# Nanobody substitutions against a Naegleria phosphoesterase

The target is a Swiss Army Knife 2H phosphoesterase domain-containing protein from Naegleria, possibly just one domain of it.

Target sequence: MAPKHSSKIGKKTISSTLGQGELVFNGGYLGLSGEIVEIFCETFKPHIEKHVPKEYQKKKDDRDKSSHHHITLMLKEDVKKALEALPNVFPDFLPPNANAESLNIEHLLNVMAQNVNFSEIKCLGIGRQAKGSDETLFLVVEWPSANSFLQKVNATTRDFHITLGFKDKDIHGVAKNYTTLLK

Starting nanobody, numbered sequentially along the chain: QVQLVESGGGSVQAGGSLRLSCAASGTISSFLKMGWFRQAPGKEREGVAALFVKNGSAYYADSVKGRFTVSLDNAKNTVYLQMNSLKPEDTALYYCAAKDPSDTDYSQQDGYDYWGQGTQVTVSA

Backbone model:
């Protein structure tokens, strides 16, 4: 039986040494946004302006309906898996006798806020992927405790990244890690 | 070495306003971001506001959103924190901080490299 509230939206404010941020589930994916993410875009801003065409950036902004950036942690299917895993993996962070049917997105966000390190996030620089005529540029992010959390809750571990822009559409299912760094 | 000096603190009644200033010895436009922090007695220091210098984007702690505004005057090389609708829980020592873009280690000192000495804000009921 699926968790009762797995499709609802939710958000949780995060404070770390990188600044203020929000964990947000919008019904399709769970991501991190805010100062915590934008600091990397500002850090690499001259390099981004040099390597990411403004038209590519506009395509990303049109897709996201925002000039703000995010790091995706889980797609909706992984959110469902995580909710189902929480009672067995993180019982001490849940109400007594909690089960998957009684848990919602707010429980998951609270567990993540307490068990993922939001100060360790590291940006390596601009990565690039191409497939056919498609091209995408992103910041490569390392976030070990987030992948450890994902693994514990039976979610897919990820090449964390911040999408900066793409020619026509983003490319999925390809590496977006240190092997993709420019120069 | 960069020095930051806060001013504008003082005592006000609840509902009042204050404007804090942070003067820098180095050129503020060379920093990645400027921040304001506060520490009440017996509490951990907490971030209040941040301003990315190049694009002017500002971020606030939930407890101060809508009441506080961070801003930059490049000509005066000064960052401001306008504090409106002050509450007794805003009572704290307020610090200005700056992040050097050349230091990519964000894990130390709440993610900032340079800190001022602080200015006291006291809000009476």
């Amino acid at each position: 039986m699926a968790p009762k509230h797995s499709s609802k939206i939710g958000k949780k404010t995060i404070s770390s040494t990188l600044g203020q941020g929000e964990l947000v589930f919008n019904g399709g994916y769970l991501g991190l946004s805010g100062e915590i993410v934008e600091i990397f875009c500002e850090t690499f801003k001259p390099h981004i302006e040099k390597h990411v065409p403004k038209e590519y950036q506009k395509k990303k902004d049109d897709r996201d309906k925002s000039s703000h950036h995010h790091i995706t942690l889980m797609l909706k299917e992984d959110v469902k898996k995580a909710l189902e895993a929480l009672p067995n993996v993180f019982p001490d962070f849940l109400p007594p006798n909690a089960n998957a049917e009684s848990l919602n997105i707010e429980h998951l966000l609270n567990v993540m806020a307490q068990n993922v390190n939001f100060s360790e996030i590291k940006c390596l620089g601009i990565g690039r992927q191409a497939k056919g005529s498609d091209e995408t540029l992103f910041l490569v992010v390392e976030w070990p405790s987030a992948n450890s959390f994902l693994q514990k809750v039976n979610a897919t571990t990820r090449d964390f990244h911040i999408t900066l822009g793409f020619k026509d559409k983003d490319i999925h299912g390809v590496a977006k890690n240190y092997t993709t760094l420019l120069k | 070495q960069v020095q930051l000096v806060e001013s504008g603190g003082g005592s006000v009644q609840a509902g009042g306003s204050l404007r804090l200033s942070c003067a820098a010895s180095g050129t503020i436009s060379s920093f990645l971001k400027m921040g304001w922090f506060r520490q009440a007695p017996g509490k951990e220091r907490e971030g209040v506001a941040a301003l990315f210098v190049k694009n002017g984007s500002a971020y606030y702690a939930d407890s101060v959103k809508g009441r506080f505004t961070v801003s930059l005057d490049n000509a005066k090389n000064t960052v401001y924190l306008q504090m409106n609708s002050l509450k007794p829980e805003d009572t704290a020592l307020y610090y200005c901080a700056a992040k050097d873009p050349s230091d990519t280690d964000y894990s130390q000192q709440d993610g900032y490299d340079y800190w001022g000495q602080g200015t006291q804000v006291t809000v009476s009921a």

All structures and binding outcomes here are computed predictions, not measurements.

## Variant 1

The nanobody's N55 (CDR2) hydrogen-bonds to target E42. Its Y106 (CDR3) packs against target L18, I39 and F40 and hydrogen-bonds to T43 and, through backbone, T17. What does N55->D/Y106->G do?

Prediction: The pair is expected to hurt greatly, leaving the starting design as the parent. No reliable pose emerges, perhaps because glycine cannot fill the tyrosine's hydrophobic site.

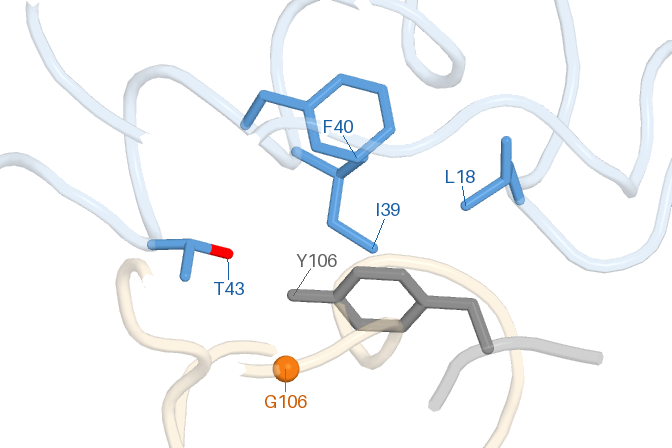
Y106->G on the parent's pose near target L18, I39, F40 and T43, with the old side chain gray, the new orange and target residues blue. The close-ups each come from a single predicted structure, whose polar contacts are dashed; only those that persist from model to model count as bonds in the text.

## Variant 2

F52 (CDR2) lies against the target helix at E35, E38, I39 and E42, while Y112 (CDR3) grazes E35. How does F52->Y/Y112->F fare?

Prediction: Binding is predicted to weaken sharply, with no dependable pose. A hydroxyl at 52 may fit poorly against the helix, though neither substitution is isolated.

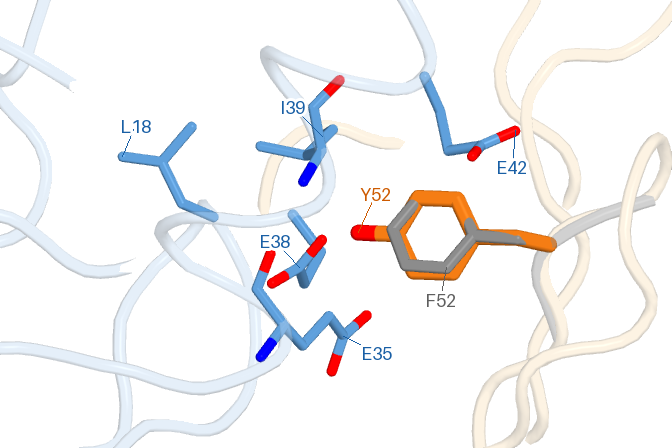
F52->Y on the parent's pose near target E35, E38, I39 and E42.

## Variant 3

K33 (CDR1) forms a salt bridge with target E35 and touches I39. Y59 (CDR2) rests on target G34, E35 and E38. What follows from K33->Y/Y59->H?

Prediction: The calculation strongly disfavors it, and placement becomes uncertain. Losing a positive charge beside an acidic helix is one plausible cause.

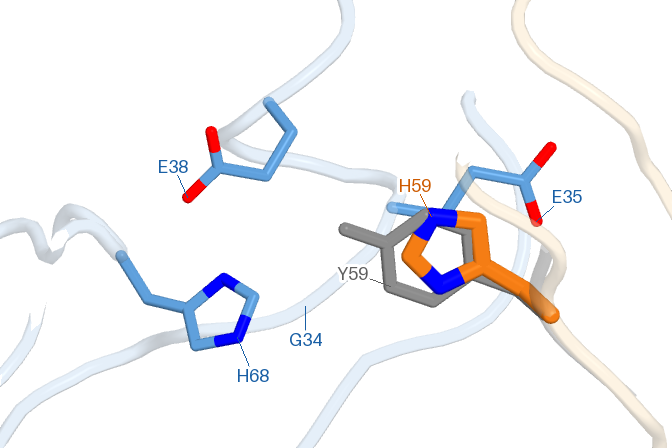
Y59->H on the parent's pose near target G34, E35 and E38.

## Variant 4

L32 (CDR1) packs against target E42, which N55 hydrogen-bonds. What does L32->I/N55->D do?

Prediction: This variant is predicted to improve binding and becomes the parent. I32 packs against target T43, while D55 puts a negative charge near E42. That should repel, so the contacts do not readily explain the gain. Since D55 is tolerated here, Y106->G probably caused variant 1's loss.

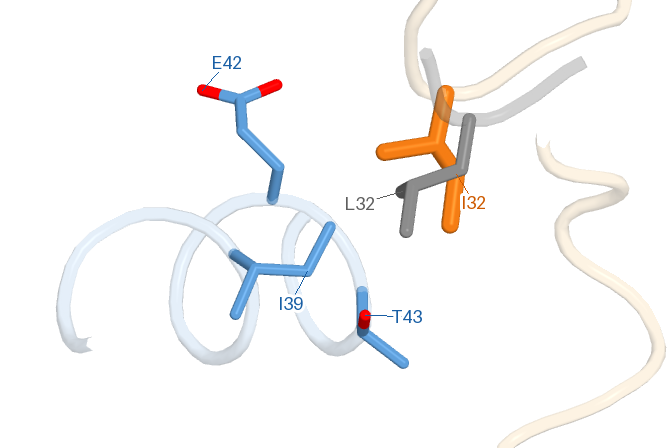
L32->I near target I39, E42 and T43.

## Variant 5

I32 touches target T43, K54 (CDR2) packs against target K45 and forms a salt bridge with E49, and D103 (CDR3) has no lasting contact. How does I32->L/K54->Y/D103->N fare?

Prediction: It is superior by the score and becomes the parent. L32 packs against target I39 and E42, Y54 lies against K45 and E49 and hydrogen-bonds to E49, and N103 makes no lasting contact. Elsewhere, Y59 gains packing on target E38, D62 loses packing on T13, and Y106 loses F40 and its T43 hydrogen bond. Tyrosine may suit 54 by covering both side chains without placing a positive charge beside K45, though no substitution can be credited alone.

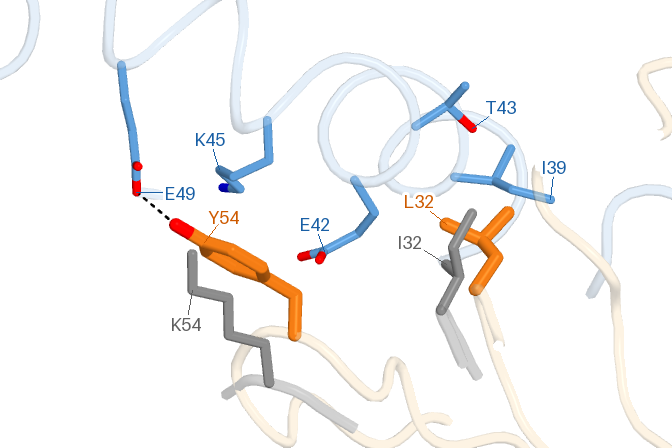
K54->Y and I32->L near target I39, E42, K45 and E49.

## Variant 6

Y54 contacts target K45 and E49, D55 sits near E42, and Y106 contacts T17, L18 and I39. What follows from Y54->K/D55->N/Y106->R?

Prediction: These substitutions are predicted to impair binding severely, and no trustworthy pose appears. The starting design accommodates K54 and N55, so suspicion falls on arginine's charge at a hydrophobic site.

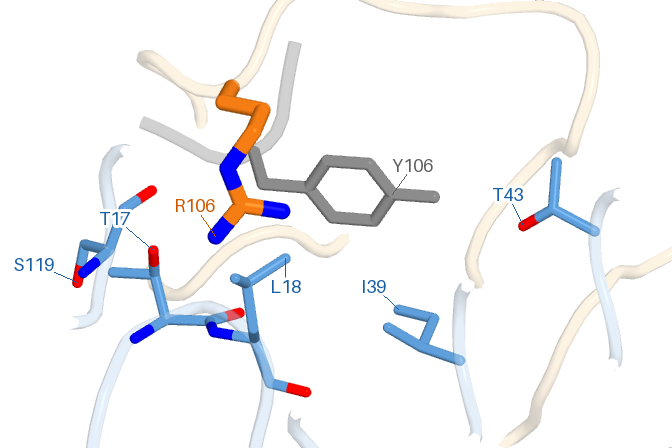
Y106->R on the parent's pose near target T17, L18 and I39.

## Variant 7

K33 contacts target E35 and I39 and hydrogen-bonds to L18's backbone. D55 neighbors target E42, and Y106 packs against L18 and I39. What does K33->L/D55->G/Y106->L do?

Prediction: The variant is far inferior by the score, with its position unresolved. Leucine cannot make either of K33's polar interactions, which may contribute.

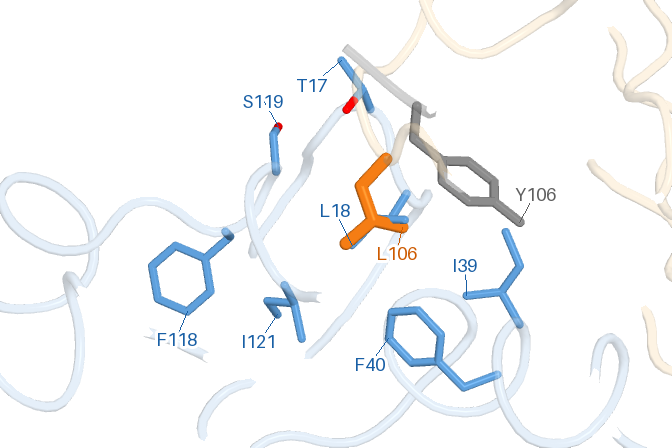
Y106->L on the parent's pose near target T17, L18, I39 and F40.

## Variant 8

L32 packs against target I39 and E42, Y54 against K45 and E49, and D55 lies near E42. How does L32->Y/Y54->R/D55->R fare?

Prediction: A large weakening of binding is predicted, without a credible pose. Arginines might seem suited to the target's glutamates, but they could repel its K45, and tyrosine may crowd position 32.

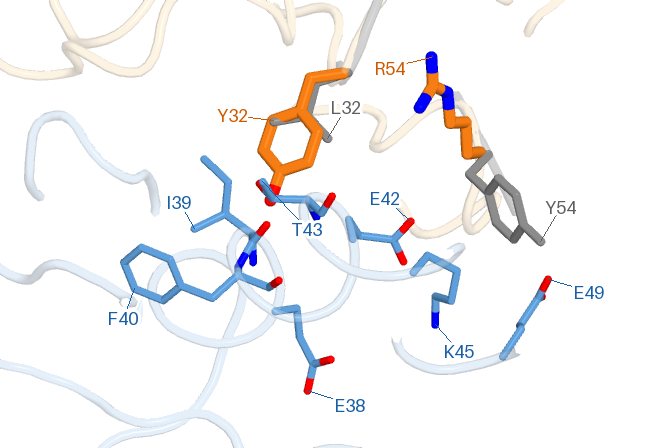
L32->Y and Y54->R on the parent's pose near target I39, E42, K45 and E49.

## Variant 9

L32 covers target I39 and E42, and D55 carries the same charge as nearby E42. What follows from L32->Q/D55->G?

Prediction: This pair is heavily disfavored by the calculation, and the pose is uncertain. Any relief from repulsion may be outweighed by poorer hydrophobic packing at 32 or a looser CDR2.

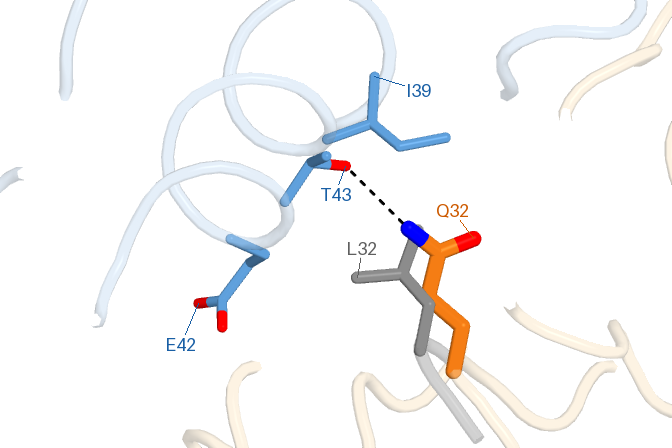
L32->Q near target I39, E42 and T43.

## Variant 10

K33 engages target L18, E35 and I39, whereas S107 (CDR3) has no persistent contact. What does K33->Q/S107->T do?

Prediction: It is expected to hurt badly, yielding no reliable pose. Glutamine can hydrogen-bond but cannot form the E35 salt bridge, the likeliest explanation, although T107 could disturb its loop.

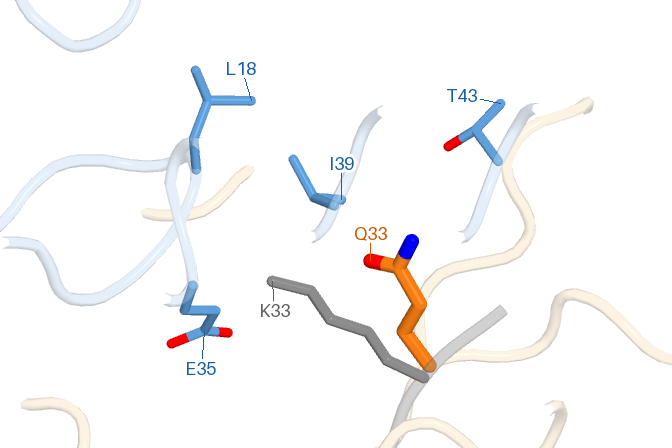
K33->Q on the parent's pose near target L18, E35 and I39.

## Variant 11

L32 and Y106 both touch target I39, with L32 also reaching E42 and Y106 reaching T17 and L18. How does L32->F/Y106->W fare?

Prediction: By the score it is much inferior, and no convincing placement is found. Two larger side chains may overfill the space around target I39.

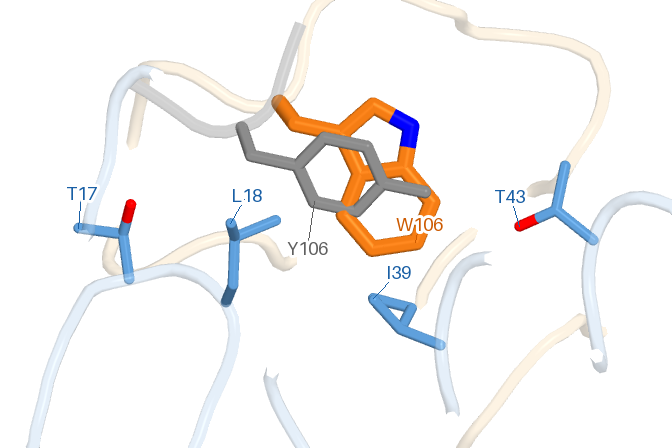
Y106->W on the parent's pose near target T17, L18 and I39.

## Variant 12

F52 packs along the target helix from E35 to E42, D55 sits near E42, and G111 (CDR3) brushes target T17. What follows from F52->Y/D55->P/G111->L?

Prediction: Binding is predicted to be greatly impaired, with no settled pose. F52->Y recurs from variant 2, adding to suspicion of the hydroxyl, but adding proline or removing glycine could also distort the loops.

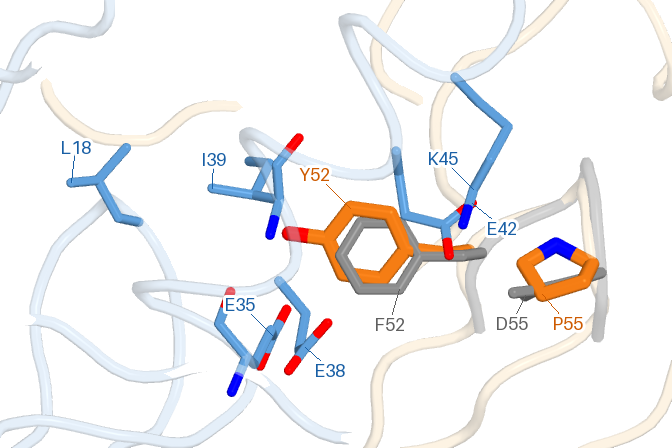
F52->Y and D55->P on the parent's pose near target E35, E38, I39 and E42.

## Variant 13

L32 contacts target I39 and E42, Y54 hydrogen-bonds to E49, and Y59 rests on G34, E35 and E38. What does L32->E/Y54->F/Y59->F do?

Prediction: The calculation disfavors it by a wide margin and gives no dependable pose. E32 may repel target E42, and F54 lacks the hydroxyl to bond with E49.

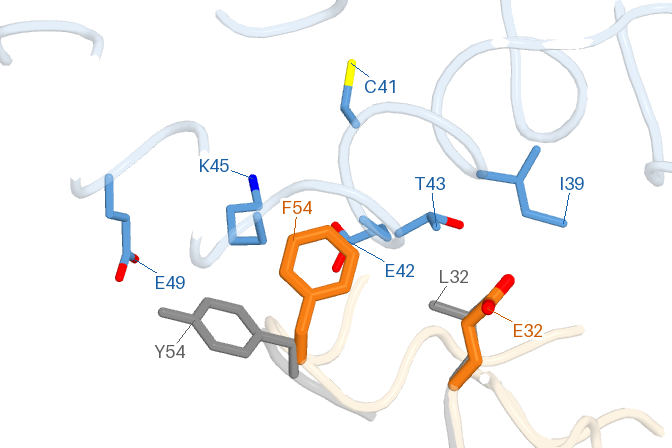
L32->E and Y54->F on the parent's pose near target I39, E42, K45 and E49.

## Variant 14

Y54 covers target K45 and E49, Y59 covers G34, E35 and E38, and G111 skims T17. How does Y54->G/Y59->Q/G111->N fare?

Prediction: These changes are expected to hurt considerably, leaving the placement unclear. Removing both rings probably costs packing at both ends of the contacted helix.

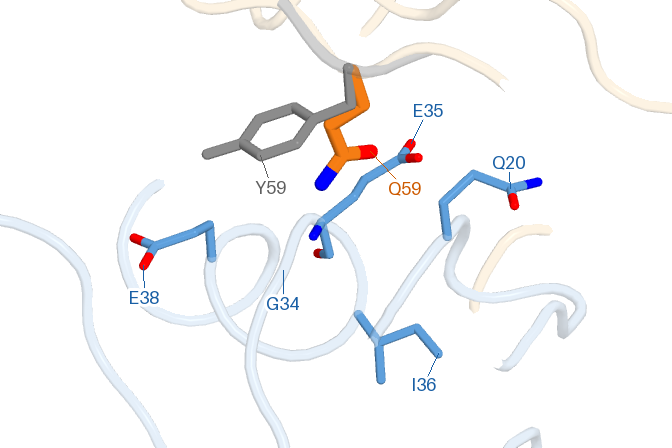
Y59->Q on the parent's pose near target G34, E35 and E38.

## Variant 15

K33 pairs with target E35, A50 (CDR2) lightly touches it, and F52 packs against E35, E38, I39 and E42. What follows from K33->V/A50->H/F52->H?

Prediction: Binding is predicted to weaken greatly, and the nanobody docks differently. All three new residues touch target D92, and both histidines hydrogen-bond to its backbone. H50 also reaches target P96, and H52 reaches F93. Losing K33 and F52 together probably undermines the original site.

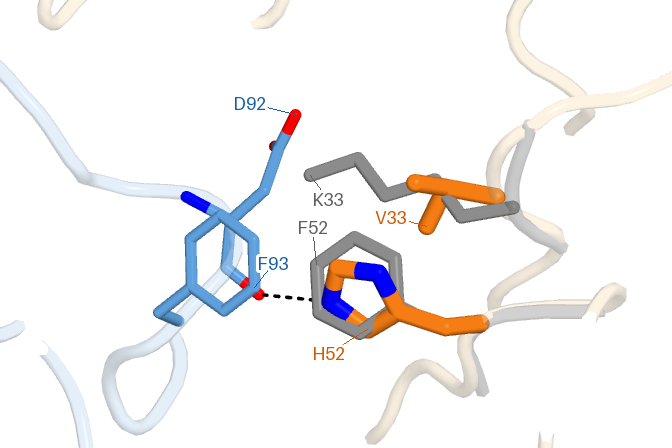
F52->H and K33->V near target D92 and F93, with the parent laid onto the variant's pose.

## Variant 16

Y106 packs against target L18 and I39 and has a backbone hydrogen bond with T17, which G111 grazes. What does Y106->L/G111->Q do?

Prediction: The result is far inferior by the score. L106 packs against target I39, F40 and T43, while Q111 touches L18 and hydrogen-bonds to the T17 and L18 backbone. D62 and T104 gain packing on target T13 and T43, respectively, but K33 loses its L18 bond and Y59 its E38 contact. Q111 may displace K33 from L18, though the contacts do not clearly explain so large a drop.

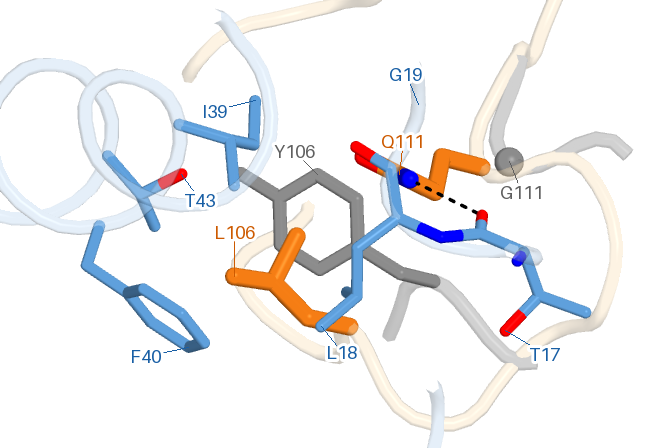
Y106->L and G111->Q near target T17, L18, I39 and F40, with the parent laid onto the variant's pose.

## Variant 17

Y54 contacts target K45 and E49, and Y106 contacts T17, L18 and I39. How does Y54->K/Y106->R fare?

Prediction: It is predicted to impair binding severely, again without a reliable pose. This is variant 6 with D55 retained, so that loss does not require D55->N. Arginine at 106 remains the main suspect.

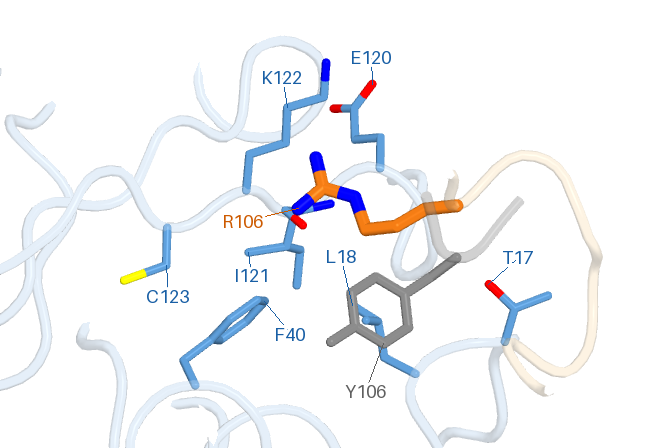
Y106->R on the parent's pose near target T17, L18 and F40.

## What the target wants

The best design is variant 5, carrying K54->Y/N55->D/D103->N relative to the start. It is predicted to bind far better than the starting nanobody, with moderate confidence in the modelled interface.

Final sequence: QVQLVESGGGSVQAGGSLRLSCAASGTISSFLKMGWFRQAPGKEREGVAALFVYDGSAYYADSVKGRFTVSLDNAKNTVYLQMNSLKPEDTALYYCAAKDPSNTDYSQQDGYDYWGQGTQVTVSA

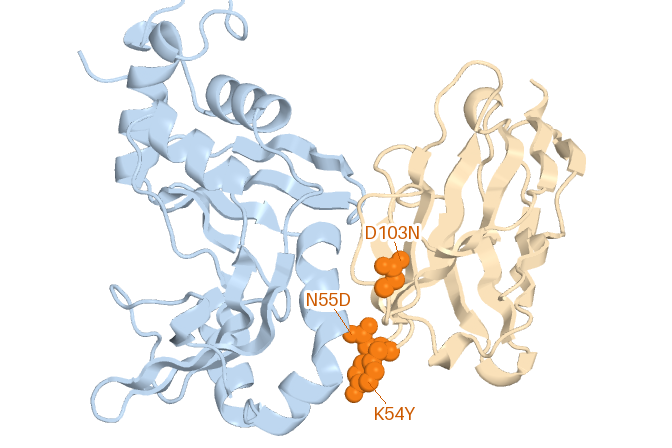
The final complex, with the target pale blue, the nanobody pale orange and side chains that differ from the start as orange spheres.

The predictions favor a binder that covers the target's acidic helix, its hydrophobic I39 and the neighboring T17–L18 loop. On the nanobody, that means lysine at 33 to pair with target E35, phenylalanine at 52 along the helix, and leucine or isoleucine at 32. Tyrosines are favored at 54 for target K45 and E49, at 59 for G34, E35 and E38, and at 106 for L18 and I39. Framework D62 adds a hydrogen bond to target T13. D55 and N103 are retained, but their contacts show no clear benefit.

The calculations argue against removing K33's charge, adding polar groups at 52, putting aromatic or polar residues at 32, and replacing Y59, Y106 or G111. Every variant combines substitutions, so each of these preferences is an inference.